A binder for the ribonuclease VapC from Halobacteria had to solve a mixed chemical problem. The site was a largely helical surface where greasy leucine, isoleucine and methionine side chains lay beside charged and polar ones. Covering the former without stranding the latter called for a close match in both shape and polarity.

The target sequence was: MKVFVDTNVFIASITEEPARGEIATELLNENYEFCTSILNLMEIRSVLTKKKRVEQEQVENILTDIYGRVDIYAPEISDQISAYSLQEDTLLYTLDCVLLALAEDVDATMVTFDGELLEHGAIEPAELIE

The starting design, a 64-residue minibinder, was: NEKLEAYEPLFDAFDEHPDDDDGMRAIILSVSIYAVGLELGMTEEEIQKLVDEAIKEIEELEKQ

Here is the predicted structure of the unmutated complex.
Amino acid sequence: MKVFVDTNVFIASITEEPARGEIATELLNENYEFCTSILNLMEIRSVLTKKKRVEQEQVENILTDIYGRVDIYAPEISDQISAYSLQEDTLLYTLDCVLLALAEDVDATMVTFDGELLEHGAIEPAELIE
Amino acid sequence: NEKLEAYEPLFDAFDEHPDDDDGMRAIILSVSIYAVGLELGMTEEEIQKLVDEAIKEIEELEKQ
């Protein structure tokens, strides 16, 4: 099973968030085929540097580690066309629409804590732990 | 790691993009062009010119 990991799952694990951090870390230790996007890596860097104030060198090491352990995709033009058509009918943010379209394009199930994405075919990390 | 470094200009642009749909769409388009250009062996300068032209074209079309 291929699992597309949303940014908030990585952040919960990295920052050891109460409750969500253990669930996220446990999921990421499971034996799934994990993937994400280069856009997710950009978002991770932004959050870690701007909101969590993590040192630049440590942030770079974290991104390099993810890049080496998780398959990284970039969206195609077709993913963008599909995403923006979806966005017309939903309240999803632009990035989320593109990530959903990309996950579908690569035959992955998206895992996230985000309630809006969960309403559009993504699943919670707890559903993949056992 | 070398591939991740190639995306560094887009990481910076992502941090600085306007907090709106048009800004995010421009970043996403740039990422797609970067990915193709890197696969084709284009220089970063060549890719950036294509990105700038593509963004300009989209902005013109959206004003119509």

All structures and effects on binding described here came from computation, with no experimental measurement.

The binder began with two helices on the site. Its first helix laid Phe11 and Phe14 against target Met42, with acidic side chains around target Arg45. Its second set Ile28 against target Leu39 and Val98, with polar contacts on either side. Below, binder residues are all numbered 35 or lower and target residues 38 or higher. Each candidate was built on the baseline, the best design up to that point.

With Tyr7 to Trp, Glu8 to Asp, Asp12 to Ser and Asp15 to Asn in place, predicted binding was far weaker than for the starting design. The three original acids had each formed a salt bridge with target Arg45. Shortening one and neutralizing the others plausibly undid that pairing, though Tyr7, on target Ile38, also changed. No reliable pose emerged to show the new contacts.

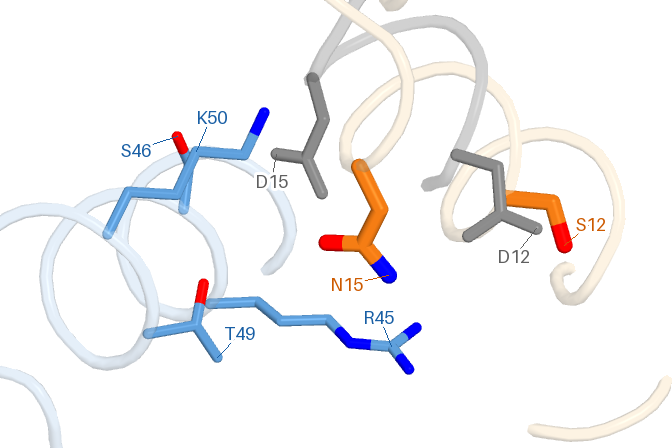
Asp15 to Asn and Asp12 to Ser near target Arg45, Ser46 and Lys50, with old side chains gray, new ones orange and target residues blue. Only one of the repeated predictions is pictured each time, with dashes for its possible hydrogen bonds; the discussion ignores those that don't recur across predictions.

Per the model, Phe14 to Lys with Ile28 to His probably impaired recognition of the target severely, and the binder could not be placed with confidence. Phe14 had covered target Met42, Glu43 and Ser46, while Ile28 had nestled among Leu39, Gln80, Leu95 and Val98. Burying polar groups in such places means stripping away their water, a likely cost for either edit.

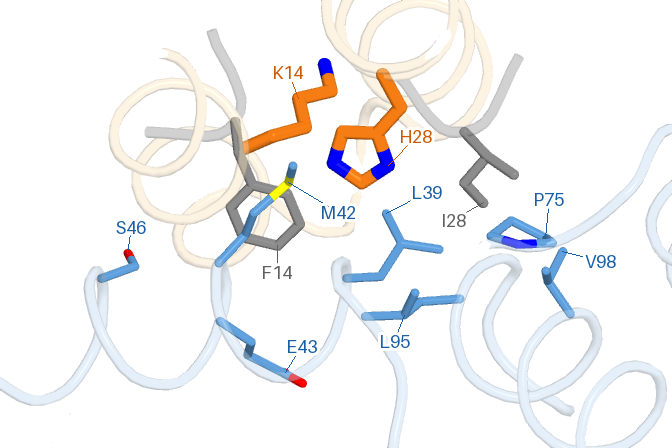
Ile28 to His and Phe14 to Lys, overlaid on the earlier pose, near target Leu39, Met42 and Val98.

Predicted affinity following Leu4 to Arg, Phe11 to Gln, Phe14 to Asn and Leu29 to Glu fell sharply. Leu4 had rested on target Leu63 and Tyr67, and Phe11 on Ile38, Leu41, Met42 and Arg45. The new pose was uncertain, but turning four hydrophobic side chains polar presumably left little to cover that patch.

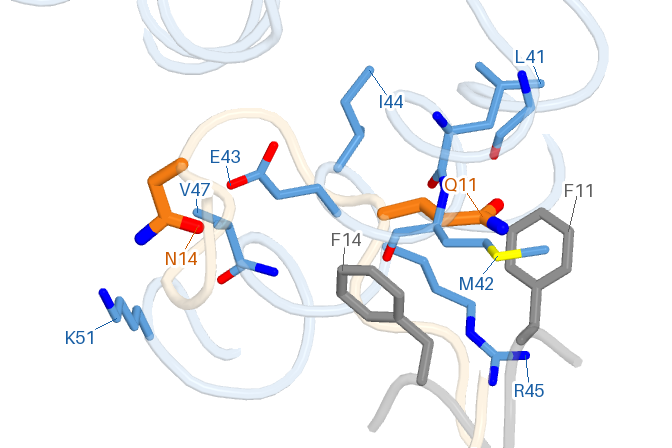
Phe11 to Gln and Phe14 to Asn, overlaid on the earlier pose, near target Ile38, Leu41 and Met42.

Carrying Phe14 to Arg, Asp15 to Glu, Asp21 to Thr and Ser32 to Phe, the binder was expected to bind much worse, and it lacked a dependable pose. Besides losing the ring at position 14, it gave up the Ser32 hydroxyl, which had hydrogen bonded to target Gln80 and the backbone of Pro75. Phenylalanine cannot make those bonds.

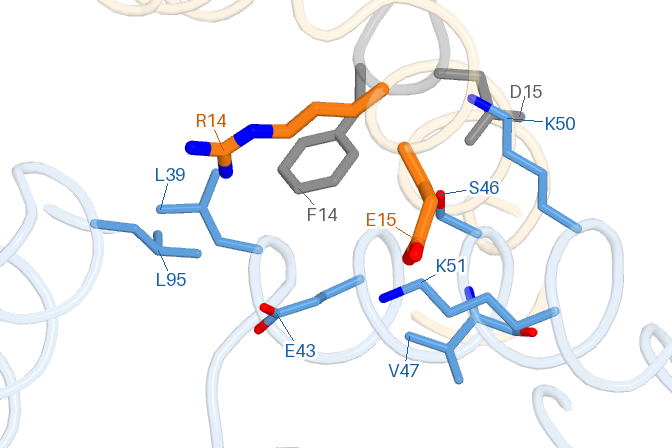
Phe14 to Arg and Asp15 to Glu, overlaid on the earlier pose, near target Glu43, Ser46 and Lys50.

In modelled binding, Leu10 to Ile, Phe11 to Tyr, Phe14 to Tyr and Arg25 to Glu made the binder far inferior to the baseline. The tyrosines kept the rings but added hydroxyls that would need partners, and glutamate reversed the charge beside target Tyr84 and Gln87. Without a trustworthy pose, these remained possible explanations only.

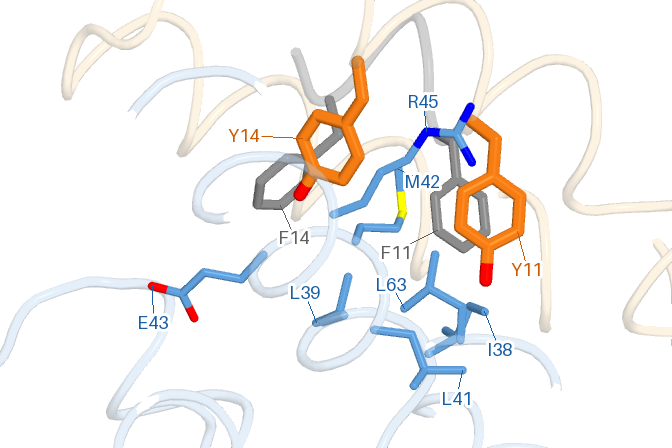
Phe11 to Tyr and Phe14 to Tyr near target Ile38, Leu41, Met42 and Glu43.

Next came Glu8 to Gln, Phe14 to Thr, Leu29 to Phe and Ser32 to Asn: predicted binding deteriorated greatly, with no clear placement on the target. Glutamine could not preserve the salt bridge to target Arg45, and threonine offered Met42 much less surface than a ring.

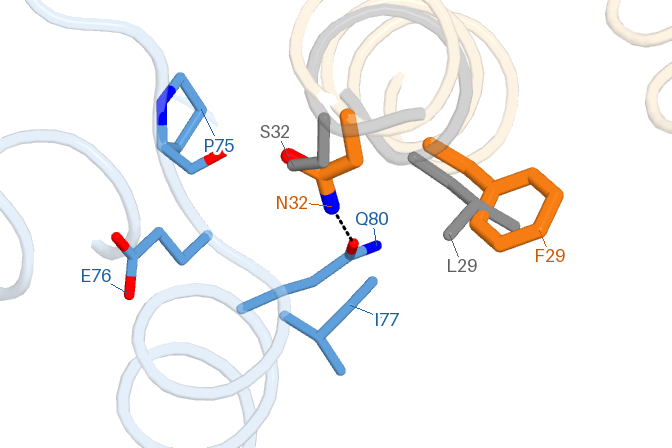
Ser32 to Asn and Leu29 to Phe near target Pro75, Ile77 and Gln80.

With Asn1 to Gln, Leu10 to Met, Phe11 to Tyr and Arg25 to Lys in place, computed binding was far weaker and the pose unresolved. Each edit was chemically conservative. Tyr11 had now appeared in two steep declines, hinting that a hydroxyl fitted poorly near target Ile38 and Leu41, but positions 10 and 25 had changed both times too.

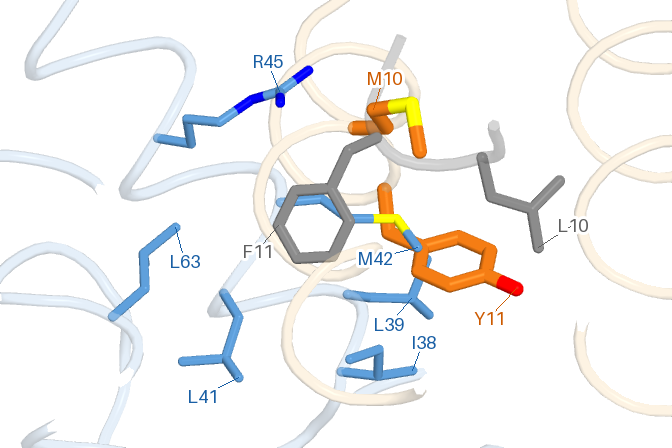
Phe11 to Tyr and Leu10 to Met, overlaid on the earlier pose, near target Ile38, Leu41 and Met42.

Per the model, Ile28 to Val with Ala35 to Glu probably impaired recognition. The shorter Val28 kept target Leu39, Gln80 and Val98 and gained Pro75, but no longer reached Leu95. Glu35 settled against target Ala74, and binder Val31 lost Leu39. Looser hydrophobic packing may have been responsible, or the added charge.

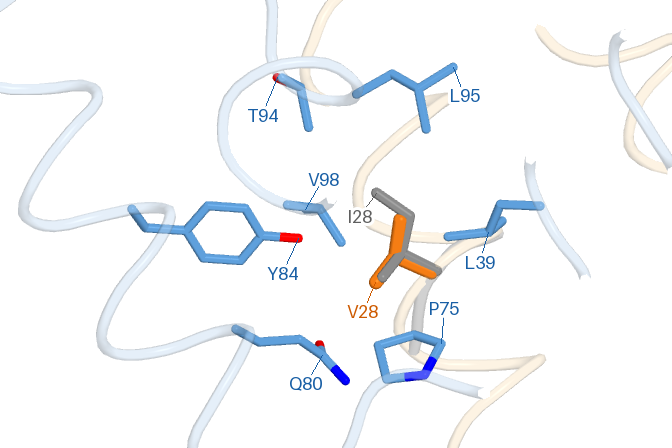
Ile28 to Val among target Leu39, Pro75, Leu95 and Val98.

Predicted affinity following Lys3 to Arg, Phe11 to Leu, Asp12 to Asn and Leu29 to Phe dropped steeply, leaving no credible pose. Leucine kept position 11 hydrophobic but lacked the broad face that had spanned target Ile38 to Arg45. Asn12 also removed one of that arginine's acidic partners.

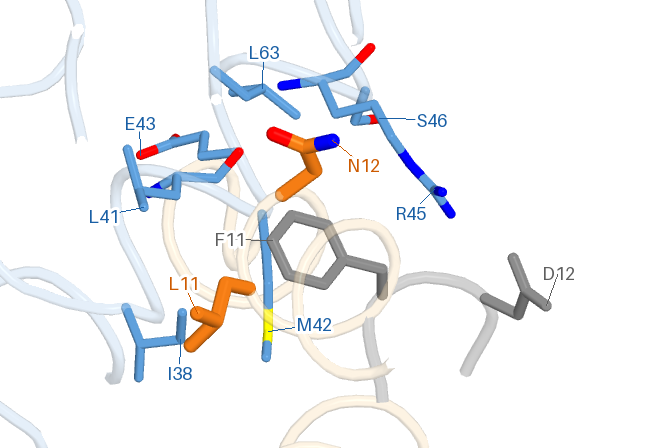
Phe11 to Leu and Asp12 to Asn, overlaid on the earlier pose, near target Ile38, Met42 and Arg45.

Carrying Tyr7 to Leu and Phe14 to Asn, the binder was predicted to bind much worse and had no settled pose. Both edits removed rings from the first helix, one over target Ile38 and one over Met42. Every replacement of Phe14 so far had accompanied a large loss, suggesting that its nonpolar ring mattered.

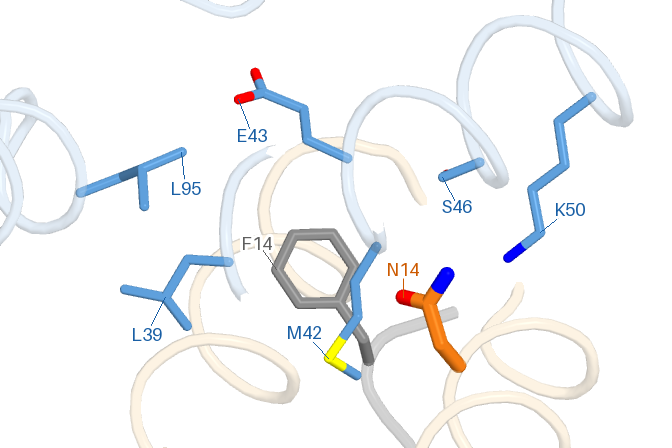
Phe14 to Asn near target Met42, Glu43 and Ser46.

In computed binding, Leu4 to Val, Tyr7 to Val, Met24 to Ile and Arg25 to Ala made the binder far inferior. Its position was uncertain, but shorter side chains may have fallen short of target Leu63, Ile38, Leu95 and Tyr84, respectively. Valine and isoleucine also branch close to the backbone, which tends to suit helices less well.

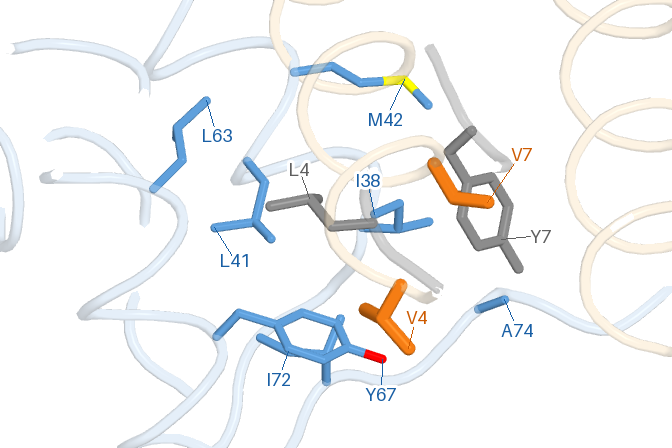
Leu4 to Val and Tyr7 to Val, overlaid on the earlier pose, near target Ile38, Leu63 and Tyr67.

Then came Pro18 to Lys, Asp21 to Glu, Asp22 to Phe and Val31 to Ala: predicted binding improved, and all four were carried into a new baseline. Lys18, in a loop, grazed target Ser46, Glu21 kept the hydrogen bond to Thr94, and Phe22 made no lasting contact. Ala31 held target Pro75 but let go of Leu39 and Met42.

Elsewhere, binder Ile28 traded Leu95 for Pro75, while Asp15 gained packing on Ser46 and lost a backbone hydrogen bond with Lys50. A smaller residue at 31 may have let the helix reseat, but the contacts did not clearly explain the gain or single out an edit.

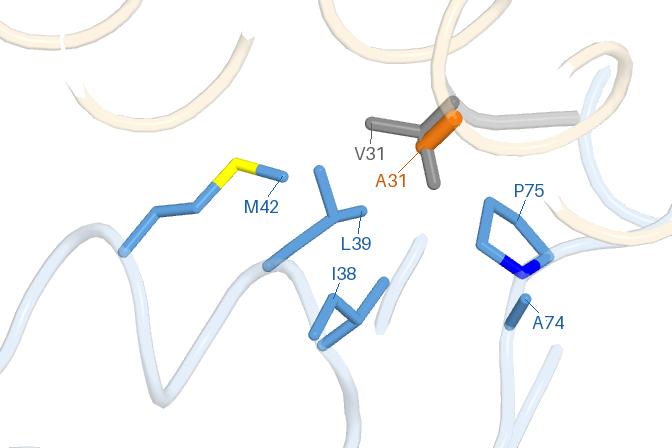
Val31 to Ala near target Leu39, Met42 and Pro75.

With Lys3 to Arg and Arg25 to Thr in place, predicted binding was weaker than for this new baseline. Position 3 only brushed target Tyr67 either way. Arg25 had lain against target Tyr84 and hydrogen bonded to Gln87, and the short threonine did neither, making it the likelier cause.

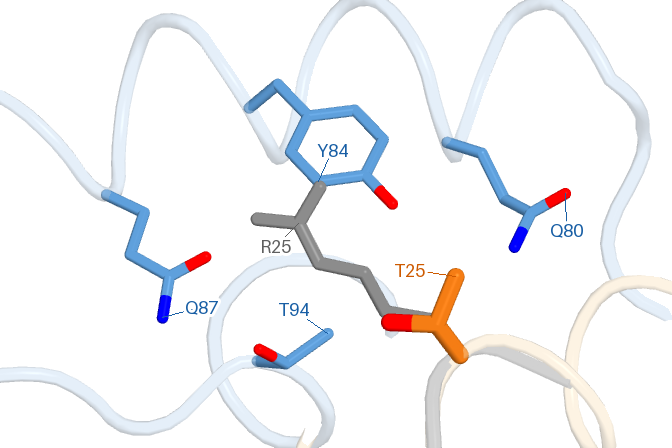
Arg25 to Thr near target Tyr84, Gln87 and Thr94.

Per the model, Leu4 to Phe with Arg25 to Glu probably impaired recognition. Phe4 added target Ile38 and Leu41 to the leucine's contacts, but Glu25 lost the hold on Tyr84 and Gln87. Binder Met24 also slipped off Thr94, and Ser32 lost its bond to Gln80. Losses along the second helix apparently outweighed any benefit from the ring.

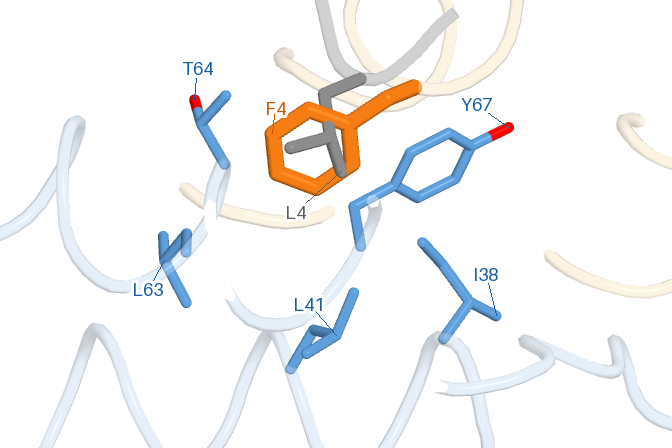
Leu4 to Phe near target Ile38, Leu41, Leu63 and Tyr67.

Predicted affinity following Leu4 to Lys, Asp15 to Arg, Met24 to Phe and Ser32 to Asn decreased drastically, and no convincing pose remained. Asp15 had paired with target Arg45 and sat against Lys50, so an arginine there would likely be repelled. Lys4 also brought a charge to the hydrophobic contact with Leu63.

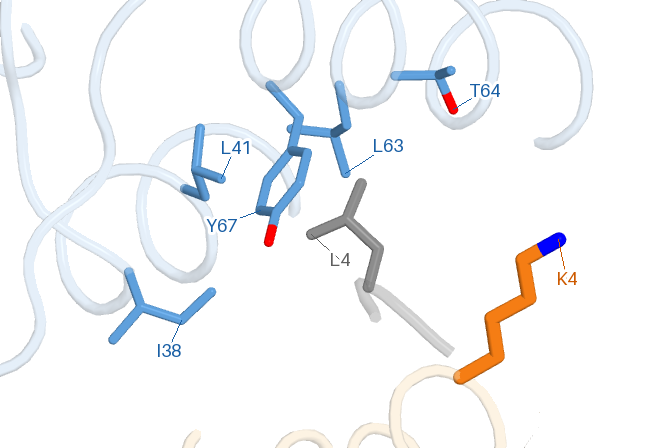
Leu4 to Lys, overlaid on the earlier pose, near target Leu63 and Tyr67.

Carrying Leu10 to Phe and Lys18 to His, the binder was expected to bind much worse. Phe10 still lay on target Met42, and His18 still grazed Ser46. Binder Ala31 lost Pro75, while Glu21 gained a bond to the Thr94 backbone. Crowding by the ring was conceivable, but these modest changes did not account for so large a drop.

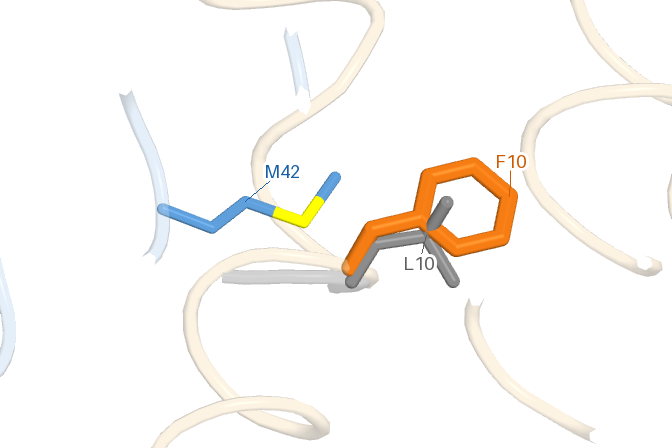
Leu10 to Phe beside target Met42.

In modelled binding, Lys3 to Arg with Leu10 to Val made the binder superior to the baseline, and both edits were kept. Arg3 now lay against target Tyr67, where lysine had only brushed it. Val10 retained Met42 with less bulk, while binder Asp15 lost its packing on Ser46. Arg3 had not made that closer contact when paired with Thr25, so the gain may have depended on the combination.

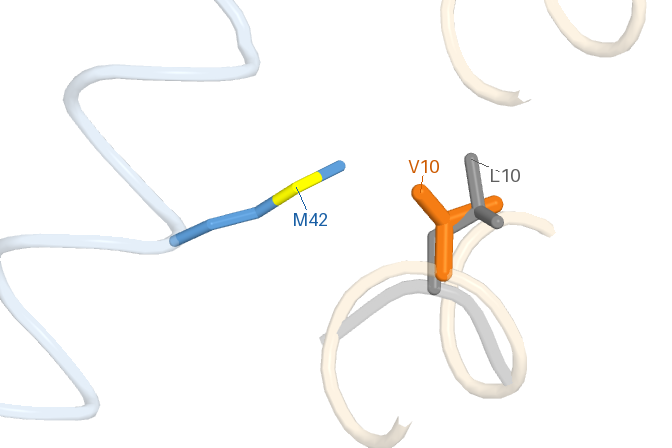
Leu10 to Val beside target Met42.

Tyr7 to Trp and Arg25 to Asn followed: predicted binding deteriorated against the updated baseline. The larger Trp7 reached target Met42 as well as Ile38. Asn25, however, lost Tyr84 and Gln87, and binder Ser32 again lost its bond to Gln80. This suggested that arginine's reach helped seat the second helix.

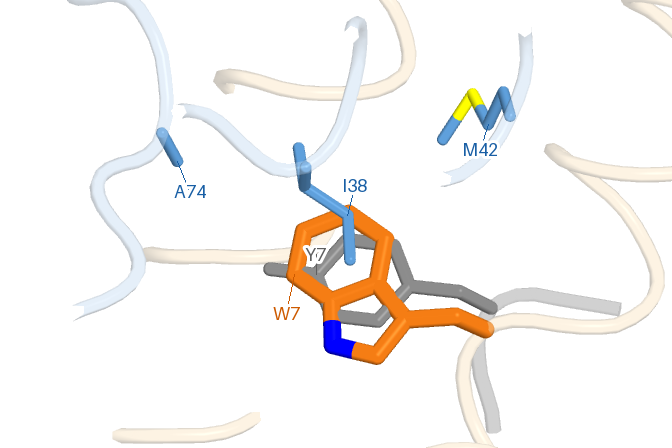
Tyr7 to Trp near target Ile38, Met42 and Ala74.

With Phe11 to Met and Leu29 to Met in place, computed binding was far weaker and no firm pose was found. Leu29 had only skimmed target Ile77 and Gln80, so suspicion fell on position 11. A flexible methionine, like the earlier leucine, seemed a poor substitute for a flat ring.

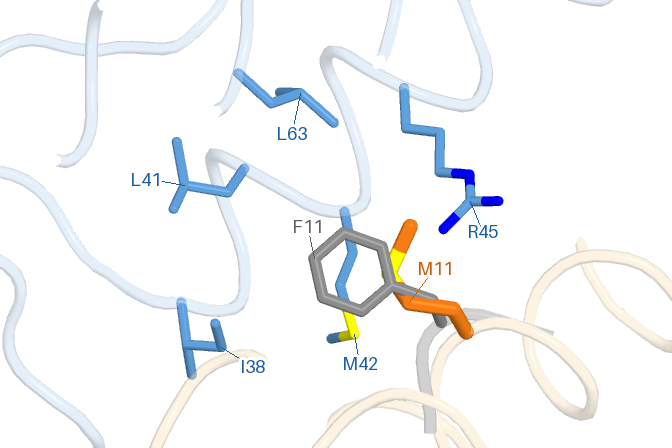
Phe11 to Met near target Ile38, Leu41, Met42 and Arg45.

The best design overall carried Lys3 to Arg, Leu10 to Val, Pro18 to Lys, Asp21 to Glu, Asp22 to Phe and Val31 to Ala. It was predicted to bind better than the starting design, through a confidently modelled interface.

Its sequence was: NERLEAYEPVFDAFDEHKDDEFGMRAIILSASIYAVGLELGMTEEEIQKLVDEAIKEIEELEKQ

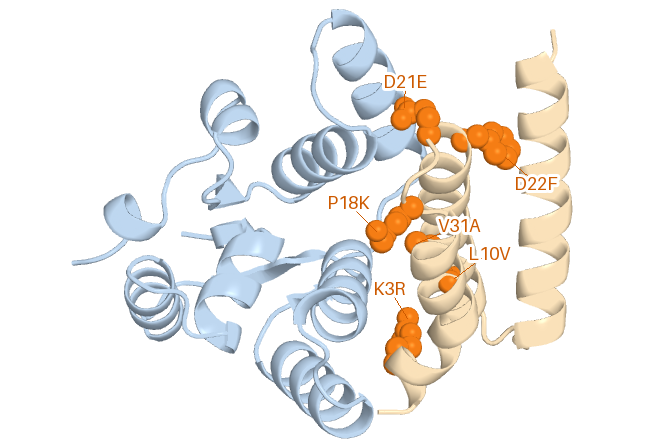
The final complex, with the target pale blue, the binder pale orange and side chains that differ from the start as orange spheres.

No edit was tested alone, so the lessons rested on recurring patterns. On the binder's first helix, the predictions favored phenylalanines at 11 and 14 over the target patch around Met42, supported by Leu4 and Tyr7. They also favored acids at 8, 12 and 15 facing target Arg45. On the second helix, they favored Arg25 reaching target Tyr84 and Gln87, hydrophobic Met24 on Leu95 and Ile28 on Leu39 and Val98, and a small Ser32 hydroxyl bonding to Pro75 and Gln80.

The predicted gains came with edits around that core, including smaller side chains at 10 and 31, arginine at 3 beside target Tyr67, and glutamate at 21 bonding to Gln87 and Thr94. The predictions argued against replacing either central phenylalanine, even with tyrosine, putting polar groups on the hydrophobic patches, removing the acids around Arg45, or giving up Arg25.